The surface that this nanobody covered on large ribosomal subunit protein bL21 was built mostly of β-strands, with hydrophobic side chains set among charged ones. Every structure and binding outcome described here was predicted by computation, and none was measured.

Target: MFSIIQIGSEQFKVTQGDVIFTNRLKSDKDKTVAIDKVLYYENGTDVRIGQPFLKDVKVTAKVVDHVLDKKVFTFKYSRRKSSSMQKGHRQKLTSLNITKITAN

Starting nanobody: EVQLVESGGGVVQPGGSLRLSCAASGFTLGDYPMYWYRQAAGIERELIASISTRGSTFYADSVKGRFTISRDNSENTMYLQMNSLRAEDTGLYYCVKLKEGYPKFSKENGVWGQGTLVTVSS

The predicted pose of the binder on its target:
């Protein structure tokens, strides 16, 4: 049993108990977050595909921590120039524990 | 190779205490967030506690106030002090090293120990 969820521009394949890392959210540590963008759900023969989002599948997560990624050096290619001007950049992340996936 | 070995499980009465250990080899434990998971019969694995690289801790509501996660970087070992144990705390306890970043599905990118069994029975 799993779902595919969207947070911001990123998609995550998740099951209950997973810890995922996404771009920093405003929710505080220990707060419960309802995931409103559920794209896909599968449990045995019960397969549901969102158009674009499933309204009958609830995914609940809890904020575990807010962290900096230790070494994310982004080499972003502009179409006009290389990444030679790379600076040390630590991406701000939030870890979420997927606590419940329910399908009605 | 990267290995995690749990120990300290056993049989204990309700209200009792146990201290679990997670000995790490093949990596520096303090450089990674570390997690304790619990597997009870008929239930999916549940995150119960974590400790970040900076020492920030998280606890599931079911164990908050009763369990304390800690680590000793000089011994490359993580601990879980479990107090006021209840029957619902019975299960296999795993320590886990999870990677941050992409891809982000933790179970597929995690290193798991073998588990140590905790049985709380009257």
């Amino acid at each position: 049993m799993f779902s595919i969820i969207q947070i911001g521009s990123e998609q995550f394949k998740v099951t209950q108990g997973d810890v995922i890392f996404t771009n920093r959210l405003k929710s505080d540590k220990d707060k419960t977050v309802a995931i409103d963008k559920v794209l896909y759900y599968e449990n045995g023969t019960d397969v549901r595909i969102g158009q674009p989002f499933l309204k009958d599948v609830k995914v609940t997560a809890k904020v575990v921590d807010h962290v900096l990624d230790k070494k994310v050096f982004t080499f972003k290619y502009s179409r006009r120039k290389s990444s030679s001007m790379q600076k040390g950049h630590r991406q701000k992340l939030t870890s979420l524990n997927i606590t419940k996936i329910t399908a009605n | 190779e990267v290995q995690l070995v749990e120990s300290g499980g056993g049989v204990v009465q309700p209200g009792g205490s146990l201290r679990l250990s997670c000995a790490a080899s093949g990596f520096t434990l303090g450089d990674y967030p570390m997690y304790w998971y619990r597997q009870a019969a008929g239930i999916e694995r549940e995150l119960i506690a974590s400790i970040s690289t900076r020492g920030s801790t998280f606890y599931a509501d079911s164990v908050k106030g009763r369990f304390t996660i800690s680590r000793d970087n000089s011994e490359n070992t993580m601990y879980l002090q479990m107090n006021s144990l209840r029957a619902e705390d019975t299960g296999l306890y795993y320590c886990v090293k999870l990677k941050e970043g992409y891809p982000k599905f933790s179970k597929e990118n995690g290193v798991w120990g073998q588990g140590t069994l905790v049985t709380v029975s009257s």

Residues were numbered sequentially along each chain, without an antibody numbering scheme. Each mutant was made from the running best, initially the starting nanobody.

Carrying F105L and S106L in CDR3, the binder was predicted to bind better. Position 105 moved from target F12 to D18. Where serine had hydrogen-bonded to the backbone of target V19, L106 bonded backbone to backbone and rested against V19 and F21. The added hydrophobic contact may have helped, although neither substitution was isolated and other contacts rearranged. Both were kept.

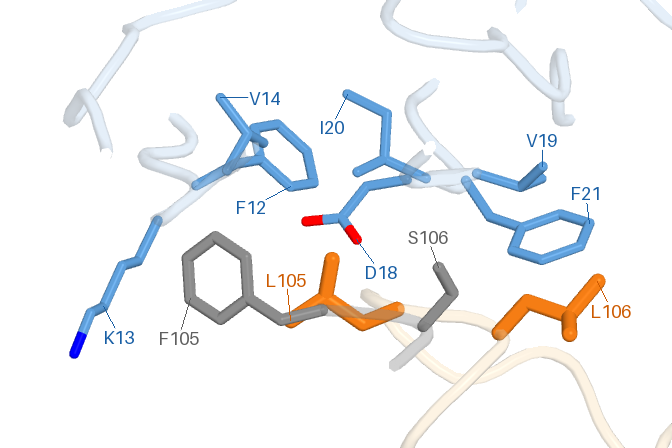
F105L and S106L near target F12, D18, V19 and F21, with old side chains gray, new ones orange and target residues blue. Each close-up shows one of several predicted models, with close polar atoms joined by dashes; the text counts only contacts that most of the models share.

For this binder, F58E in CDR2 with K107Y in CDR3 greatly hindered predicted binding. F58 had lain against target K62 and V64, and K107 had formed a salt bridge with target D18. The mutant could not be placed reliably, and either loss might have been responsible.

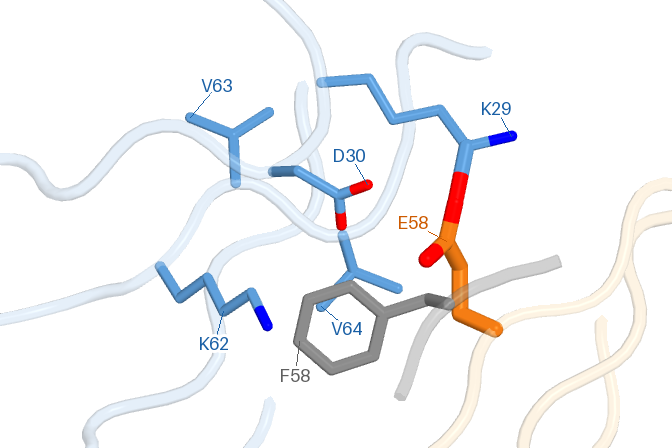
F58E near target K62 and V64.

It seemed that P103W with L106D left modelled affinity higher, and both were carried forward. Proline had touched target F21; in a shifted pose, W103 hydrogen-bonded to it backbone to backbone. Proline lacks an amide hydrogen, so replacing it may have allowed strand-like pairing. D106 lost the leucine's contacts and sat near the like charge of target D18, which offered no obvious benefit.

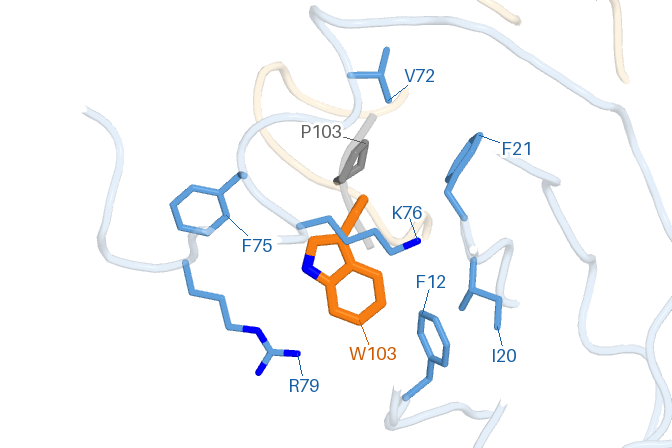
P103W near target F12, I20 and F21.

The predicted affinity of the K104H mutant came out ahead, making it the running best. Both CDR3 residues lay against target D18 and I20, but histidine hydrogen-bonded to D18 where lysine had bonded to the backbone of target K13. The compact polar ring perhaps fitted this spot better. Binder W103 also gained contact with target D69.

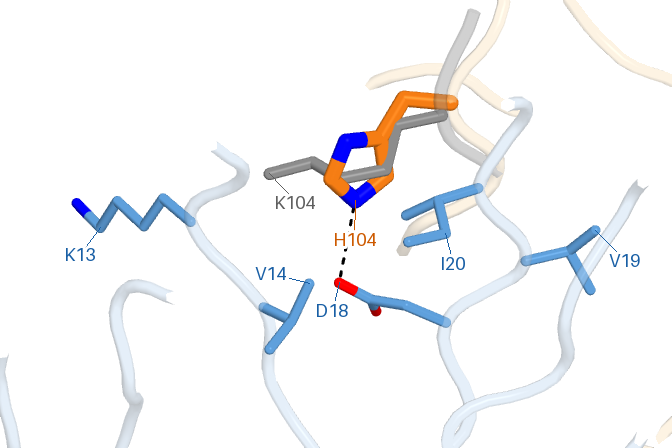
K104H near target K13, D18 and I20.

With T57W in CDR2 and E100L in CDR3, computed binding was essentially unchanged, and neither was kept. Position 57 bonded to target K29 through its backbone, which tryptophan could also do, while position 100 had no steady partner before or after. Binder R45 gained a salt bridge with target D18, while binder S56 and W103 lost contact with target K29 and D69, respectively.

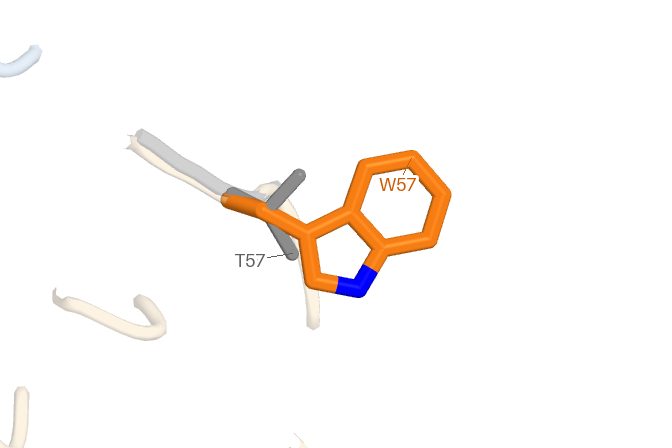
T57W, with no target residue close enough to be drawn.

Y35L, in CDR1, severely hindered predicted binding. Tyrosine had rested on target V19, which leucine only grazed. Hydrophobicity alone was apparently insufficient without the ring's reach.

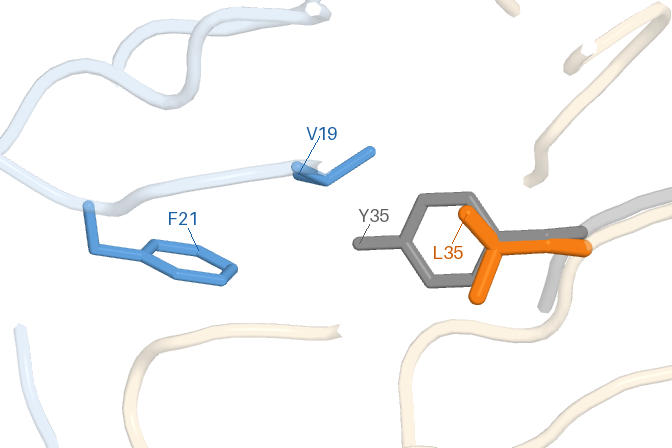
Y35L near target V19 and F21.

Y35R with F58Y appeared to leave modelled affinity far lower. The original rings had met target V19, K62 and V64, but the mutant had no dependable pose. Placing a charge beside valine was the likelier problem, although this pair could not establish that.

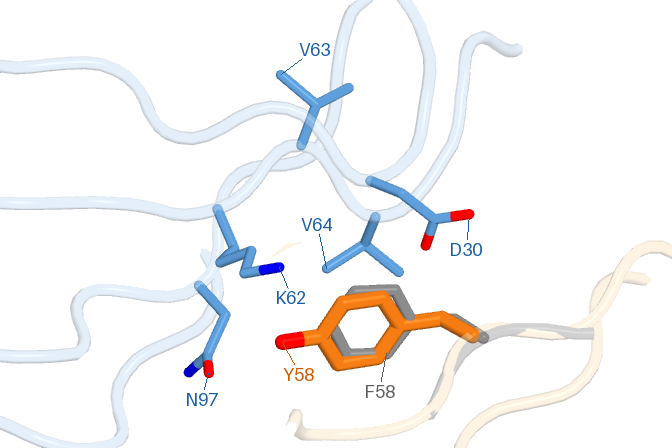
F58Y laid onto the earlier design's pose, near target K62, V64 and N97.

Set against the running best, the CDR2 mutant S56T came out far behind in predicted affinity. Serine's hydrogen bond to target K29 gave way to contact with target D65, and the pose shifted. Since that bond had been lost earlier without net cost, threonine's extra methyl group may have been the difficulty.

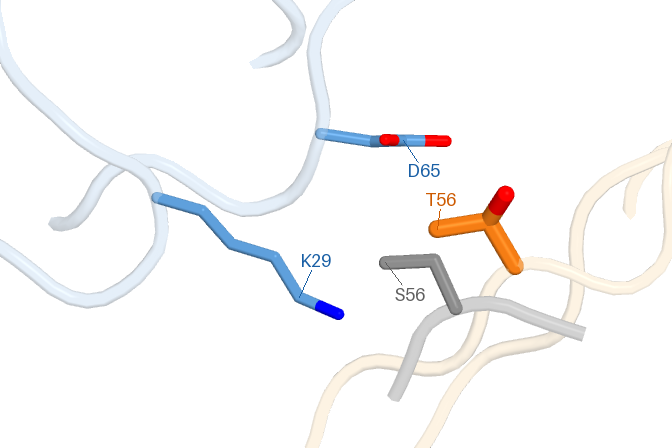
S56T near target K29 and D65.

Carrying F58Y and the CDR3 substitution L98M, the binder was expected to bind about as well, and the running best stood. Y58 preserved the contacts with target K62 and V64, and M98 the contact with target F21. This tolerance of tyrosine pointed toward Y35R as the cause of the earlier drop.

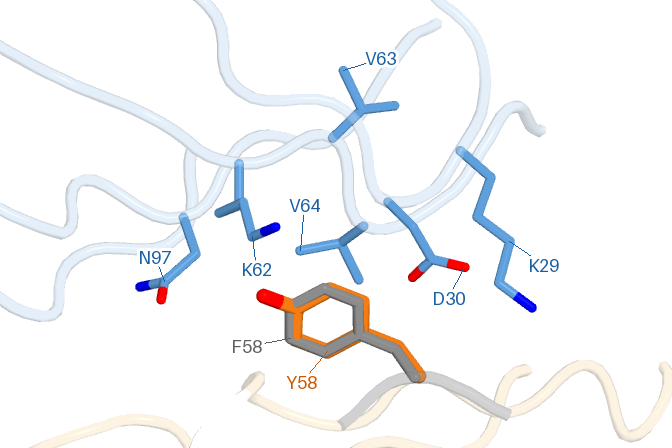
F58Y near target K62, V63 and V64.

F58D alone greatly hindered predicted binding, and no reliable pose emerged. Phenylalanine had presumably covered target V64 and the hydrocarbon stem of K62. A short carboxylate apparently could not replace that surface, even with a positive charge nearby.

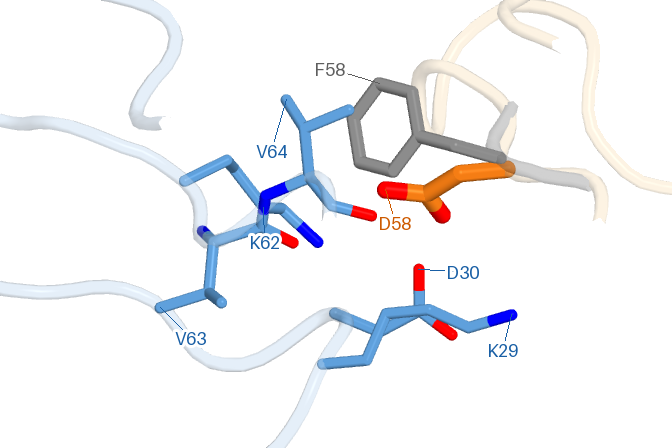
F58D laid onto the earlier design's pose, near target D30, K62 and V64.

It seemed that L105I left computed affinity about where it was, so leucine stayed. Both isomers touched target V19 and paired with its backbone, suggesting that side-chain branching mattered little here.

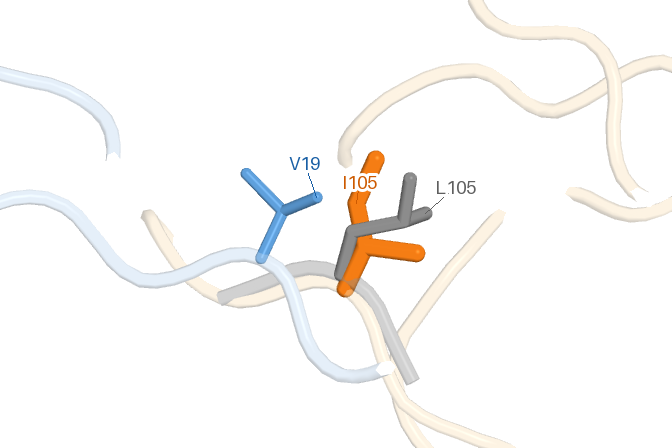
L105I beside target V19.

The predicted affinity of the W103R mutant came out ahead, and it became the running best. Tryptophan had lain against target F21, D69, K70 and L93. Arginine still touched F21 and L93 and paired with the F21 backbone, while adding salt bridges to target E10 and D69. Its long stem and charged tip plausibly suited a hydrophobic patch with an acidic rim. Binder H104 also gained contact with target V14.

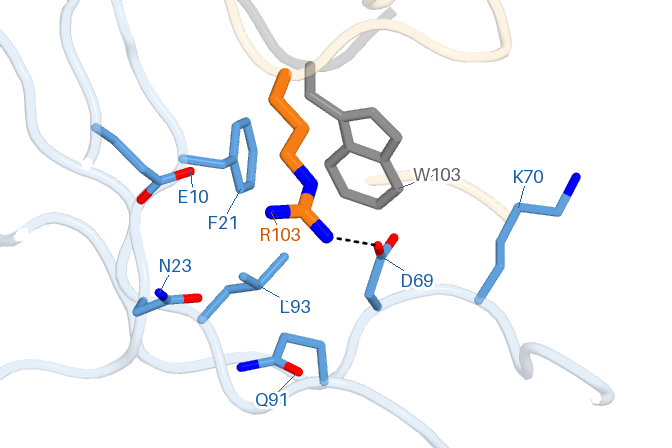
W103R near target E10, F21, D69 and L93.

With Y35S, the binder was heavily impaired in modelled binding. Serine held no steady contact where tyrosine had met target V19, and the pose moved, suggesting that the ring helped seat the nanobody.

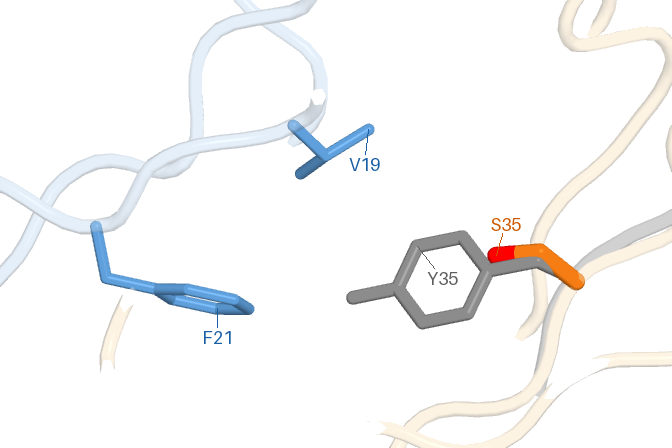
Y35S near target V19 and F21.

T57W on its own was roughly neutral for predicted binding and was not retained. Its backbone bond to target K29 again survived, while that residue's bond to binder S56 was lost. Binder K64 also approached the like charge of target K62. The larger side chain seemed to find nothing useful to touch.

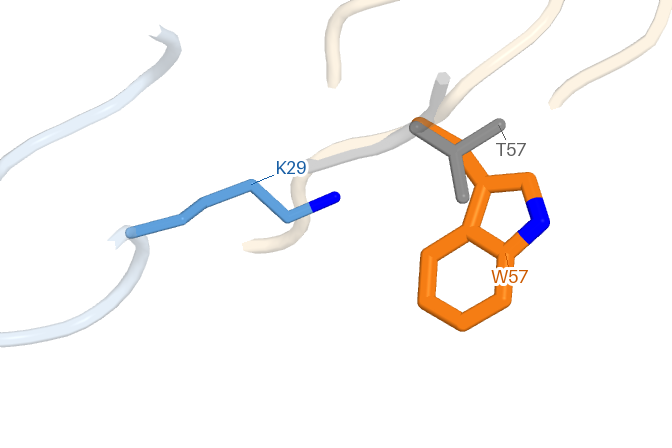
T57W beside target K29.

Y35F with F58N appeared to leave computed affinity lower. F35 preserved the contact with target V19. N58 lost the ring's contact with target K62, but touched target K29 and V64 and hydrogen-bonded to D30 and the V64 backbone. These polar bonds perhaps failed to repay the lost aromatic surface, although removing the hydroxyl at position 35 could also have contributed.

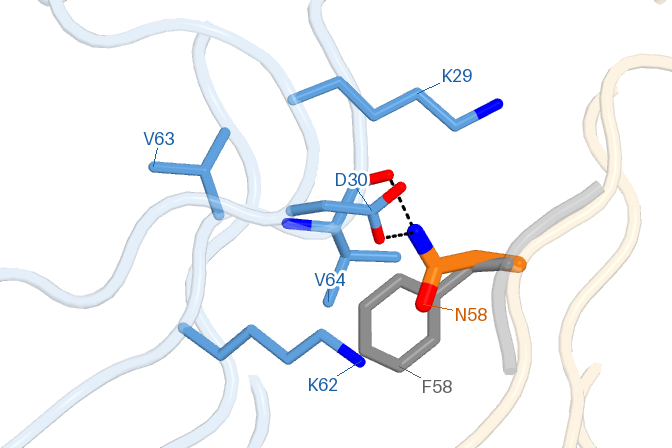
F58N near target K29, D30, K62 and V64.

Against the running best, Y35H came out far behind in predicted affinity. Histidine lost the contact with target V19 and found no steady replacement. Its ring was probably too small or too polar to stand in for tyrosine.

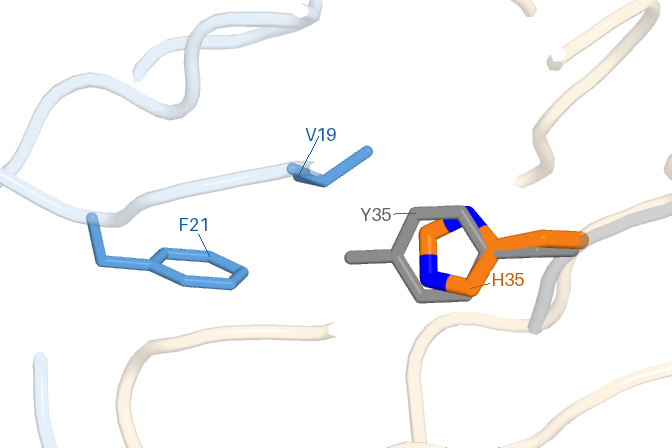
Y35H near target V19 and F21.

The best design overall was the W103R mutant, which differed from the start by P103R, K104H, F105L and S106D. It was predicted to bind far better than the starting nanobody, with a confidently modelled interface.

Best design: EVQLVESGGGVVQPGGSLRLSCAASGFTLGDYPMYWYRQAAGIERELIASISTRGSTFYADSVKGRFTISRDNSENTMYLQMNSLRAEDTGLYYCVKLKEGYRHLDKENGVWGQGTLVTVSS

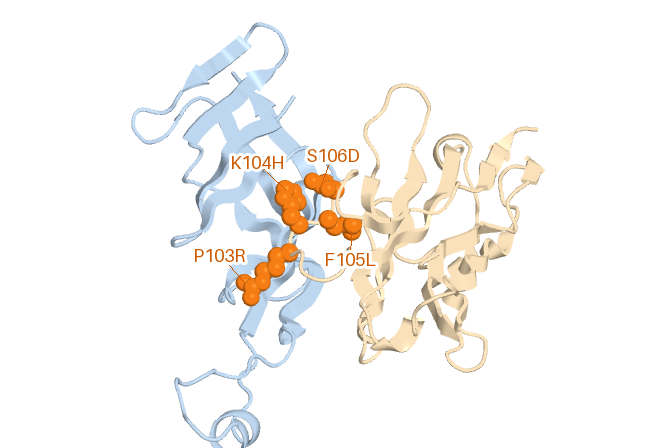
The whole final complex, with the target pale blue, the binder pale orange and side chains that differ from the start as orange spheres.

Taken together, the predictions favored a CDR3 whose backbone paired with target V19 and F21 through binder positions 105 and 103. They favored arginine at 103 to reach target E10 and D69, and histidine at 104 beside target D18, and accepted either leucine or isoleucine at 105. D106 was carried along without evidence of a benefit of its own.

Outside CDR3, they favored tyrosine at binder position 35 against target V19, phenylalanine or tyrosine at 58 against target K62 and V64, and serine at 56, while position 57 tolerated bulk. The changes to avoid, by these predictions, were leucine, serine, histidine and probably arginine at 35, threonine at 56, and acidic or probably small polar side chains at 58.